Interviewer: How does a binder grip a mostly helical patch where greasy side chains lie between serines and lysines? The target is an anti-sigma factor antagonist from a Clostridiales bacterium: MQKTTMRALCIALEGELDHHNTEAIRQQLDRAIARSRGNLILDFAQVTLMDSSGIGLLIGRYKKLKEKGMRLFVKNVNPYVDKLFRMSGLYSIIEKIS

The starting binder is a nanobody, numbered sequentially along its chain: QVQLVESGGGLVQVGGSLRLSCVVSGSAFNAFISGWYRQAPGKRREMVADIFLNGEKYYAGSVKGRFTISRDNAKKTSYLQMNNVKPEDTGVYYCRLLSLTEYWGQGTQVTVSS

The predicted pose of the binder on its target:
């Protein structure tokens, strides 16, 4: 019987992931990653817009998770954000899940 | 060691043109996103243009139709062609590579005079 295994942490993001607010989001995510013992799932259902600052935020979190042997997943990615991830090649380091 | 060196800045008359260059030394040229940012006195640094790994380009609304970003992979250089410049284009222009590490150039001053 498994008591505790690596459990994914799911965090819902909202609003715009841009240079105006990525610092606050970065701090929130870094605190969560520091406490996490499993992979990180970011829920994009409430994310309306994203720019390259948001892409940088994800890259930075990927690196932090990788240092802990953990992976970064995204879900509920709207077509606009999905296109940004494809154009940048970001899916080479993060994974979309349903 | 990755270094980004901007060049091409200077004084340009309203309505004129200027071409900025960013030469990348080291092995980081193929970034997820390459771009140009600018900072005017008293303002926050803002995106001017991005070119994505797949070659698609995005521009700030204030420069769309006037500025063109491009890159020459053989020369490891990105360019910002600035046409029909306006006083509000004045500022320090920085090139940026967003790879697994974020790299910035030192900046080059562009001053638009009337």
């Amino acid at each position: 019987m498994q008591k505790t295994t690596m459990r994914a942490l799911c965090i819902a993001l909202e609003g715009e992931l841009d240079h105006h607010n990525t610092e606050a989001i970065r701090q929130q995510l870094d605190r969560a990653i520091a406490r996490s013992r499993g992979n990180l799932i970011l829920d994009f259902a409430q994310v309306t817009l994203m720019d390259s600052s948001g892409i940088g935020l994800l890259i930075g979190r990927y690196k932090k998770l990788k240092e802990k042997g953990m992976r970064l997943f995204v879900k509920n990615v709207n077509p606009y954000v999905d296109k940004l991830f494809r154009m940048s090649g970001l899916y080479s380091i993060i994974e979309k899940i349903s | 060691q990755v270094q980004l060196v901007e060049s091409g800045g200077g004084l340009v008359q309203v309505g004129g043109s200027l071409r900025l260059s960013c030469v990348v030394s080291g092995s980081a040229f193929n970034a997820f996103i390459s771009g140009w940012y600018r900072q005017a006195p008293g303002k926050r640094r803002e995106m001017v243009a991005d070119i994505f790994l797949n070659g698609e380009k995005y521009y700030a609304g204030s420069v769309k139709g006037r500025f063109t970003i491009s890159r020459d992979n053989a020369k490891k250089t990105s360019y910002l062609q600035m046409n029909n410049v306006k006083p509000e284009d004045t500022g320090v222009y920085y090139c940026r590579l967003l790879s697994l590490t974020e790299y910035w150039g030192q900046g080059t001053q562009v001053t638009v005079s009337s």

Designer: It must cover the greasy surface while giving polar groups partners. The binder's Phe32 and Leu98 meet around the target's Ile59, and its Phe52 lies against Met87. Its Tyr37, Asp50 and Arg96 hydrogen-bond to the target's Ser52. All structures, and the effect of every substitution, are computed rather than measured.

Interviewer: What do the binder substitutions phenylalanine 52 to isoleucine and leucine 100 to phenylalanine do to the interaction?

Designer: They are predicted to loosen it greatly, leaving no reliable pose. In CDR2, Phe52 covers the target's Leu84, Met87 and Ser88, while Leu100 in CDR3 rests on the target's Tyr62. Both replacements are greasy, so shape may be the problem.

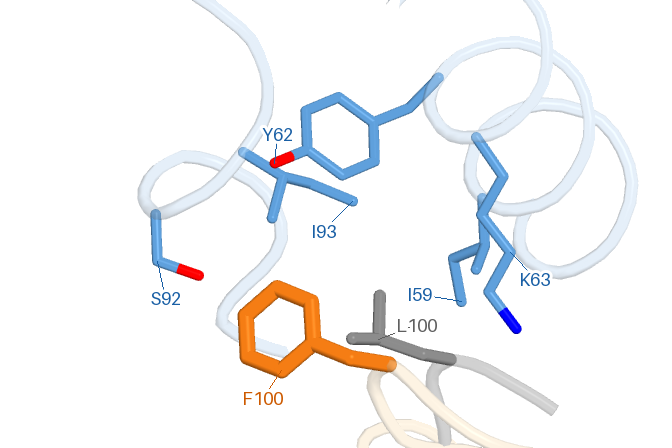
Binder leucine 100 to phenylalanine near target Tyr62 and Lys63, with the old side chain gray, the new orange and target residues blue. Dashes in these pictures mark polar contacts in a single prediction; some don't hold up in repeat predictions, and the text doesn't count them.

Interviewer: Is phenylalanine 32 to valine, with tyrosine 58 to leucine and threonine 101 to arginine, a gain-of-binding design?

Designer: No, predicted binding drops sharply, and the pose is uncertain. Valine probably cannot span the target's Ile59, Leu90 and Ile93 as CDR1's Phe32 does. The design also removes a ring from the target's Met87 and puts positive charge near its Lys63.

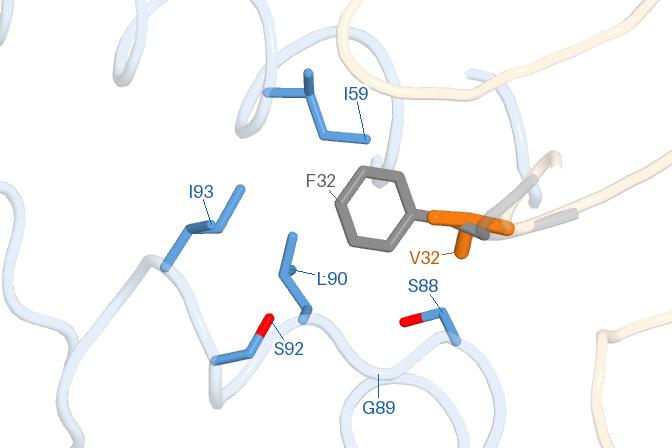
Binder phenylalanine 32 to valine near target Ile59, Leu90 and Ile93.

Interviewer: Does aspartate 50 to threonine with leucine 98 to phenylalanine make a better binder than the current lead?

Designer: No, a much poorer one in the prediction, with no settled pose. Threonine may miss Asp50's hydrogen bond to the target's Ser52, and a ring may not fit where Leu98 meets the target's Ile55, Gly56 and Ile59.

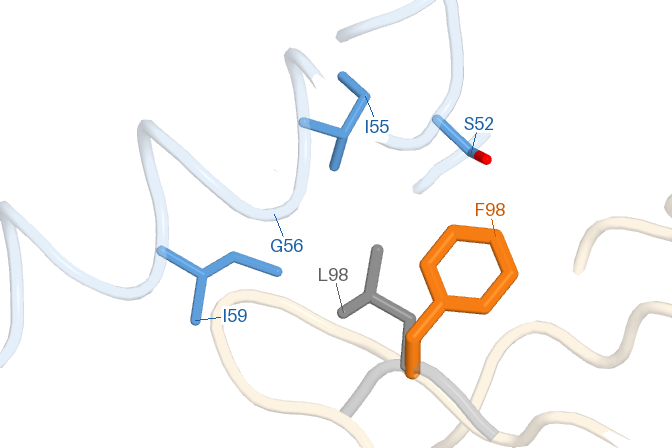
Binder leucine 98 to phenylalanine, overlaid on the lead's pose, near target Ile55, Gly56 and Ile59.

Interviewer: If we change phenylalanine 52 to leucine, tyrosine 58 to histidine and leucine 98 to aspartate, do we lose affinity?

Designer: Yes, predicted affinity falls steeply, and placement is unreliable. Both rings touching the target's Met87 change, and aspartate brings charge to its greasy Ile55 and Ile59, where shedding water would be costly.

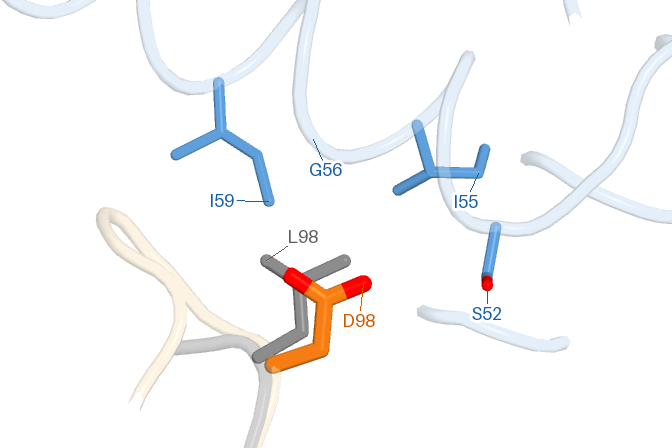
Binder leucine 98 to aspartate, overlaid on the lead's pose, near target Ile55 and Ile59.

Interviewer: How do phenylalanine 52 to leucine and serine 99 to proline affect the interaction?

Designer: The modelled interaction is far looser, without a dependable pose. Leucine lacks the flat face that Phe52 offers the target's Met87. Ser99 only grazes the target's Ile59, but proline could distort CDR3.

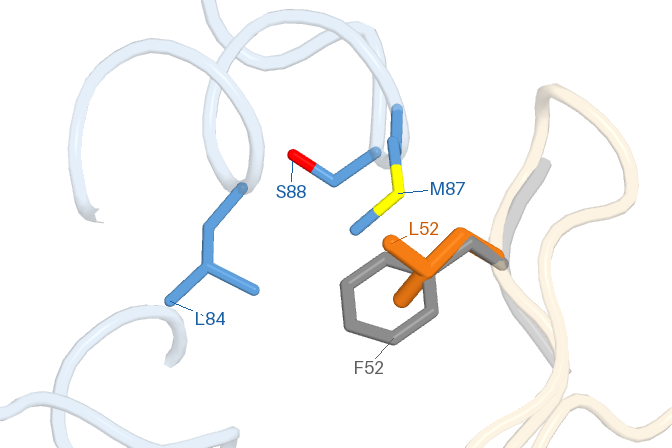
Binder phenylalanine 52 to leucine, overlaid on the lead's pose, near target Leu84, Met87 and Ser88.

Interviewer: Do asparagine 54 to aspartate and arginine 96 to leucine gain binding?

Designer: No, they are expected to lose a great deal, and no clear pose emerges. Asn54 bonds to the target's Met87 through its backbone, which aspartate could also do. Leucine cannot reproduce Arg96's hydrogen bond to the target's Ser52, making it the likelier cause.

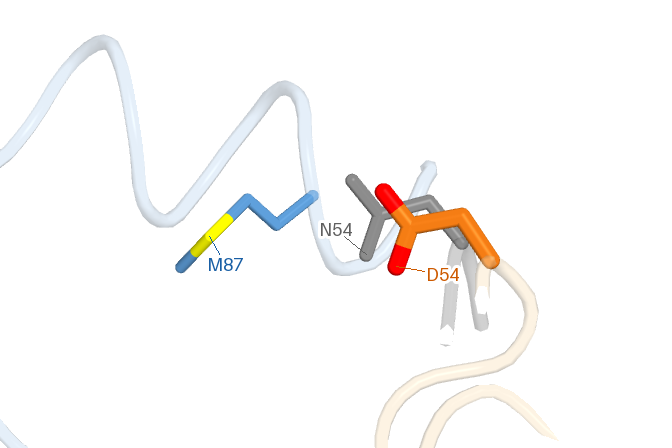
Binder asparagine 54 to aspartate, overlaid on the lead's pose, near target Met87.

Interviewer: Does arginine 96 to serine with leucine 100 to glutamine beat the current lead?

Designer: No, it is computed to bind far worse, with its position in doubt. Serine is probably too short to reach the target's Ser52, and glutamine offers the target's Tyr62 a less greasy partner.

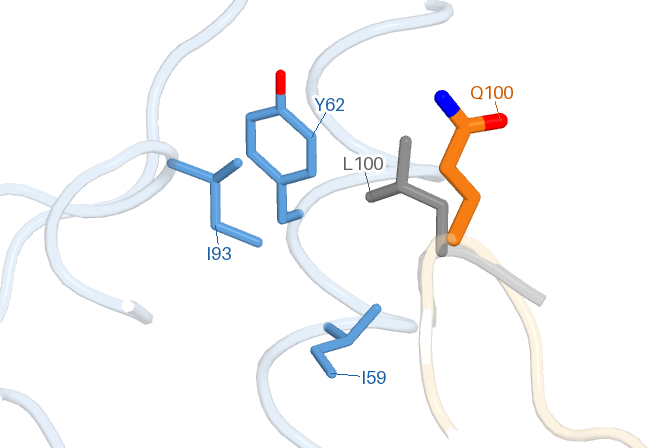
Binder leucine 100 to glutamine, overlaid on the lead's pose, near target Tyr62.

Interviewer: Do phenylalanine 52 to tyrosine and threonine 101 to aspartate cost affinity?

Designer: No, predicted affinity rises, and this becomes the current lead. Tyr52 keeps the ring against the target's Leu84, Met87 and Ser88. Where Thr101 only brushes the target's Lys63, Asp101 forms a salt bridge. That pairing plausibly helps, though neither substitution is tested alone.

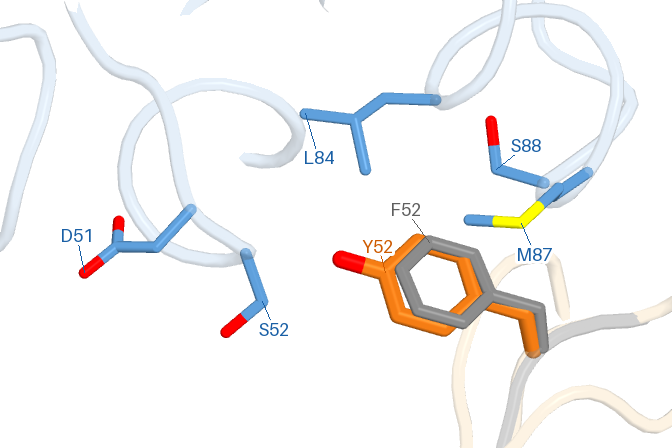
Binder phenylalanine 52 to tyrosine near target Leu84, Met87 and Ser88.

Interviewer: What do phenylalanine 32 to histidine, isoleucine 33 to methionine and leucine 98 to methionine do to the interaction?

Designer: They loosen it severely in the prediction, which finds no trustworthy pose. Histidine brings polarity to the target's Ile59 and Leu90, and flexible methionines may fit its Ile55 less snugly than the branched originals.

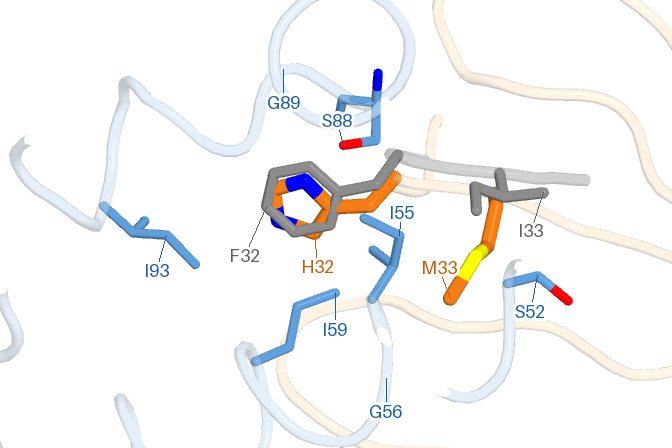
Binder phenylalanine 32 to histidine and isoleucine 33 to methionine near target Ile55, Ile59 and Ile93.

Interviewer: Is leucine 53 to arginine with lysine 57 to proline a gain-of-binding design?

Designer: Yes, it gains predicted binding, and both carry forward. Arg53 keeps leucine's backbone bond to the target's Met87 and its contact with Ser88. Position 57 makes no lasting contact either way. Elsewhere, the binder's Asp50, Glu56 and Tyr58 lose links to the target's Ser52, Lys83 and Met87, respectively, so the contacts don't explain the gain.

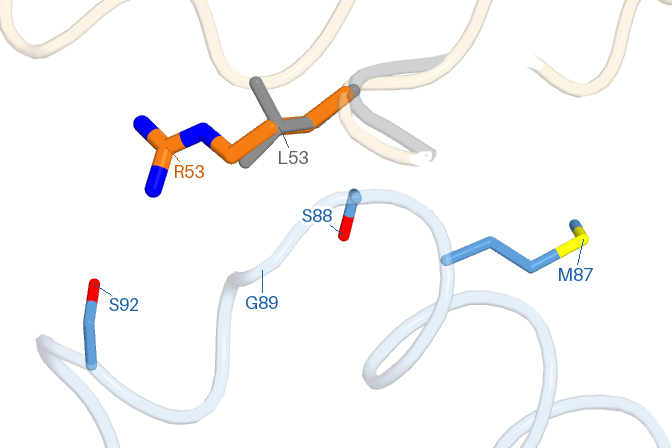
Binder leucine 53 to arginine near target Met87 and Ser88.

Interviewer: Do phenylalanine 32 to tryptophan, leucine 100 to phenylalanine and aspartate 101 to leucine improve on the current lead?

Designer: No, the modelled binder is much poorer and cannot be placed reliably. Larger side chains may crowd the target's Ile93, which Phe32 and Leu100 both touch, and leucine cannot form the salt bridge to the target's Lys63.

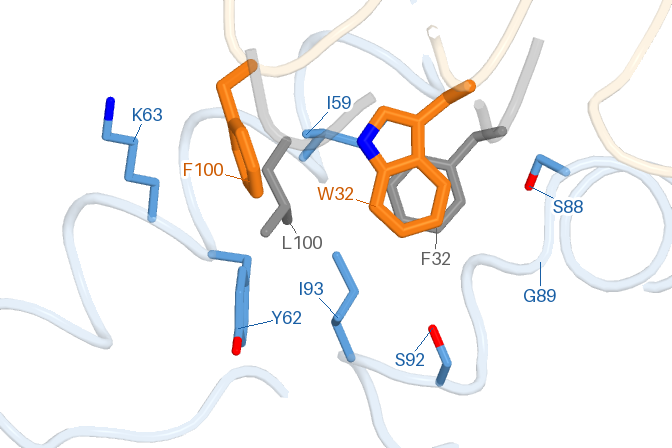
Binder phenylalanine 32 to tryptophan and leucine 100 to phenylalanine near target Ile59, Tyr62 and Ile93.

Interviewer: With alanine 31 to proline, isoleucine 33 to valine and tyrosine 58 to isoleucine, do we lose affinity?

Designer: No, we are predicted to gain it, and all three join the current lead. Pro31, like alanine, has no steady contact, but may stiffen CDR1. Val33 keeps the target's Ser52 and gives up Ile55, while Ile58 grazes the target's Leu84 and Met87. The binder's Asp50 hydrogen bond and Glu56 salt bridge return, which may contribute.

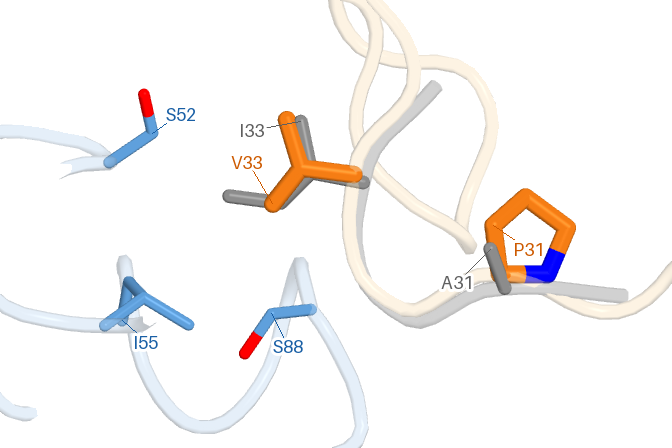
Binder isoleucine 33 to valine and alanine 31 to proline near target Ser52, Ile55 and Ser88.

Interviewer: What happens to the interaction with tyrosine 52 to phenylalanine, asparagine 54 to arginine and leucine 98 to phenylalanine?

Designer: It is computed to loosen greatly. Positions 52 and 54 keep their contacts, but Phe98 leaves the target's Ile55 and Ile59 for Ser52, still touching Gly56. The binder's Val33 and Tyr37 gain contacts, while its Arg96 loses the target's Ser52 and its Glu56 loses Lys83 and Met87. The ring at 98 may be shifting the interface.

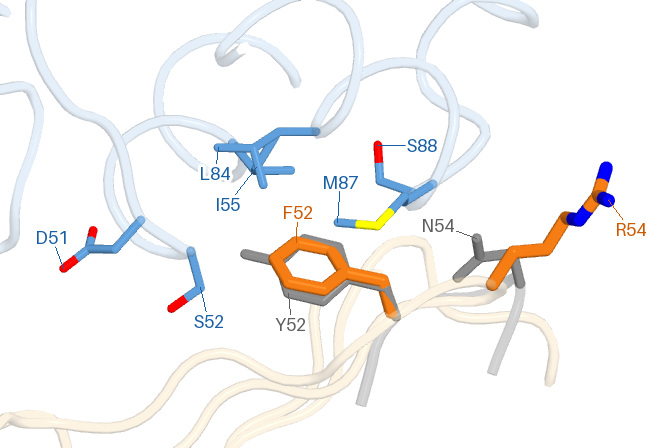
Binder tyrosine 52 to phenylalanine and asparagine 54 to arginine near target Leu84, Met87 and Ser88.

Interviewer: Do phenylalanine 32 to leucine and tyrosine 52 to alanine gain binding?

Designer: No, predicted binding falls heavily, with no convincing pose. Removing both rings probably leaves too little cover for the target's Ile59, Met87 and Leu90.

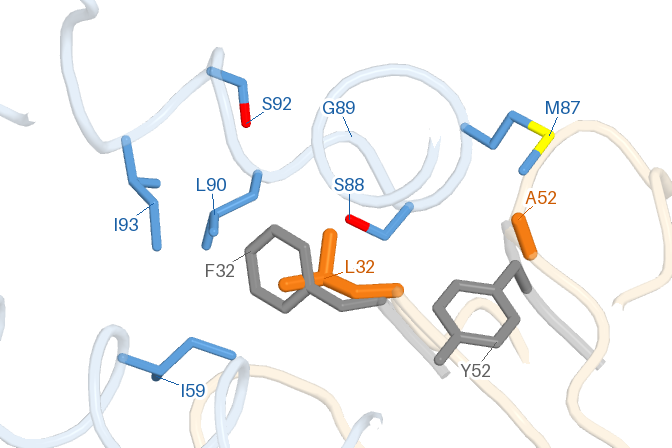
Binder phenylalanine 32 to leucine and tyrosine 52 to alanine near target Ile59, Met87 and Leu90.

Interviewer: Is phenylalanine 32 to leucine with leucine 98 to tyrosine better than the current lead?

Designer: No, it is expected to bind far worse. Leu32 keeps the target's Ile59, Ser88 and Leu90 but misses Gly89 and Ile93. Tyr98, much like Phe98, abandons the target's isoleucines for Ser52 and Ser53. The binder's Val33 and Tyr37 again gain contacts, apparently without compensating.

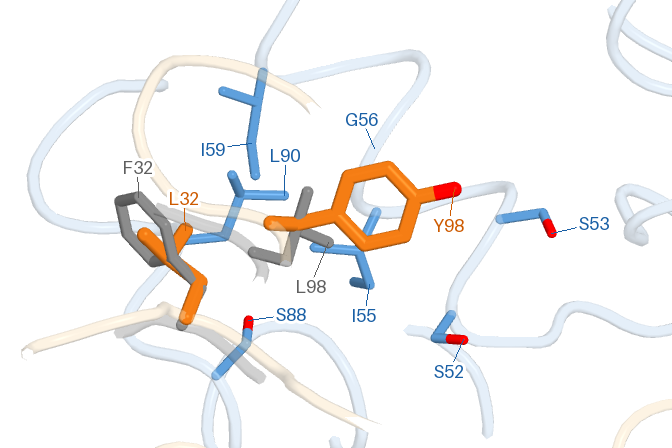
Binder phenylalanine 32 to leucine and leucine 98 to tyrosine near target Ser52, Gly56 and Ile59.

Interviewer: If we change asparagine 54 to threonine and arginine 96 to glycine, do we lose affinity?

Designer: Yes, predicted affinity drops sharply. Thr54 keeps asparagine's contacts and adds a hydrogen bond to the backbone of the target's Met87. Gly96 loses the bond to the target's Ser52, the more plausible cause.

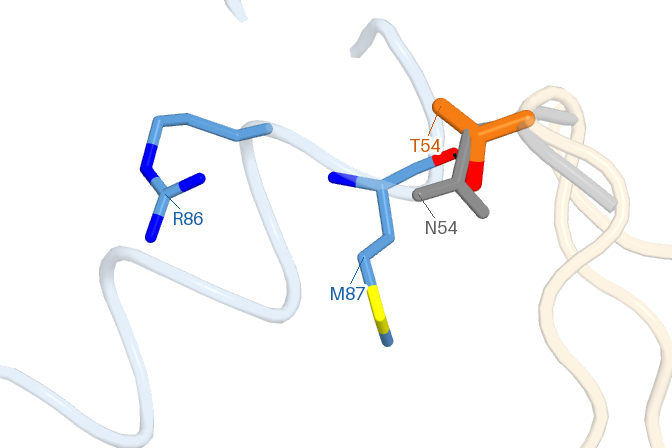
Binder asparagine 54 to threonine near target Arg86 and Met87.

Interviewer: Which design comes out best overall?

Designer: The one carrying Pro31, Val33, Tyr52, Arg53, Pro57, Ile58 and Asp101. It has a confident modelled interface and is predicted to bind far better than the start: QVQLVESGGGLVQVGGSLRLSCVVSGSAFNPFVSGWYRQAPGKRREMVADIYRNGEPIYAGSVKGRFTISRDNAKKTSYLQMNNVKPEDTGVYYCRLLSLDEYWGQGTQVTVSS

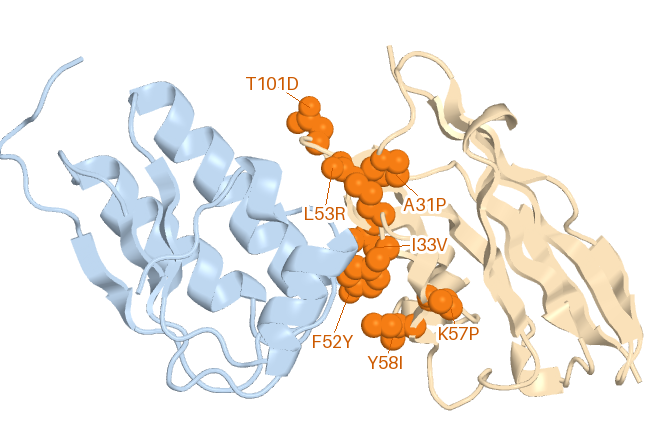
The final complex, with the target pale blue, the binder pale orange and side chains that differ from the start as orange spheres.

Interviewer: What does this target want from a binder?

Designer: The predictions favor phenylalanine at binder position 32 and an aromatic ring at 52, covering the target's greasy surface around Ile59 and Met87. They favor leucines at 98 and 100, against the target's Ile55, Ile59 and Tyr62. The binder's Tyr37, Asp50 and Arg96 satisfy the target's Ser52, its backbone at 53 and 54 holds Met87, and its acidic Glu56 and Asp101 pair with Lys83 and Lys63.

Because substitutions always come in groups, individual roles remain inferences. Still, the predictions argue against resizing Phe32, removing the ring at 52, putting rings or charge at 98, and replacing Leu100 or Arg96.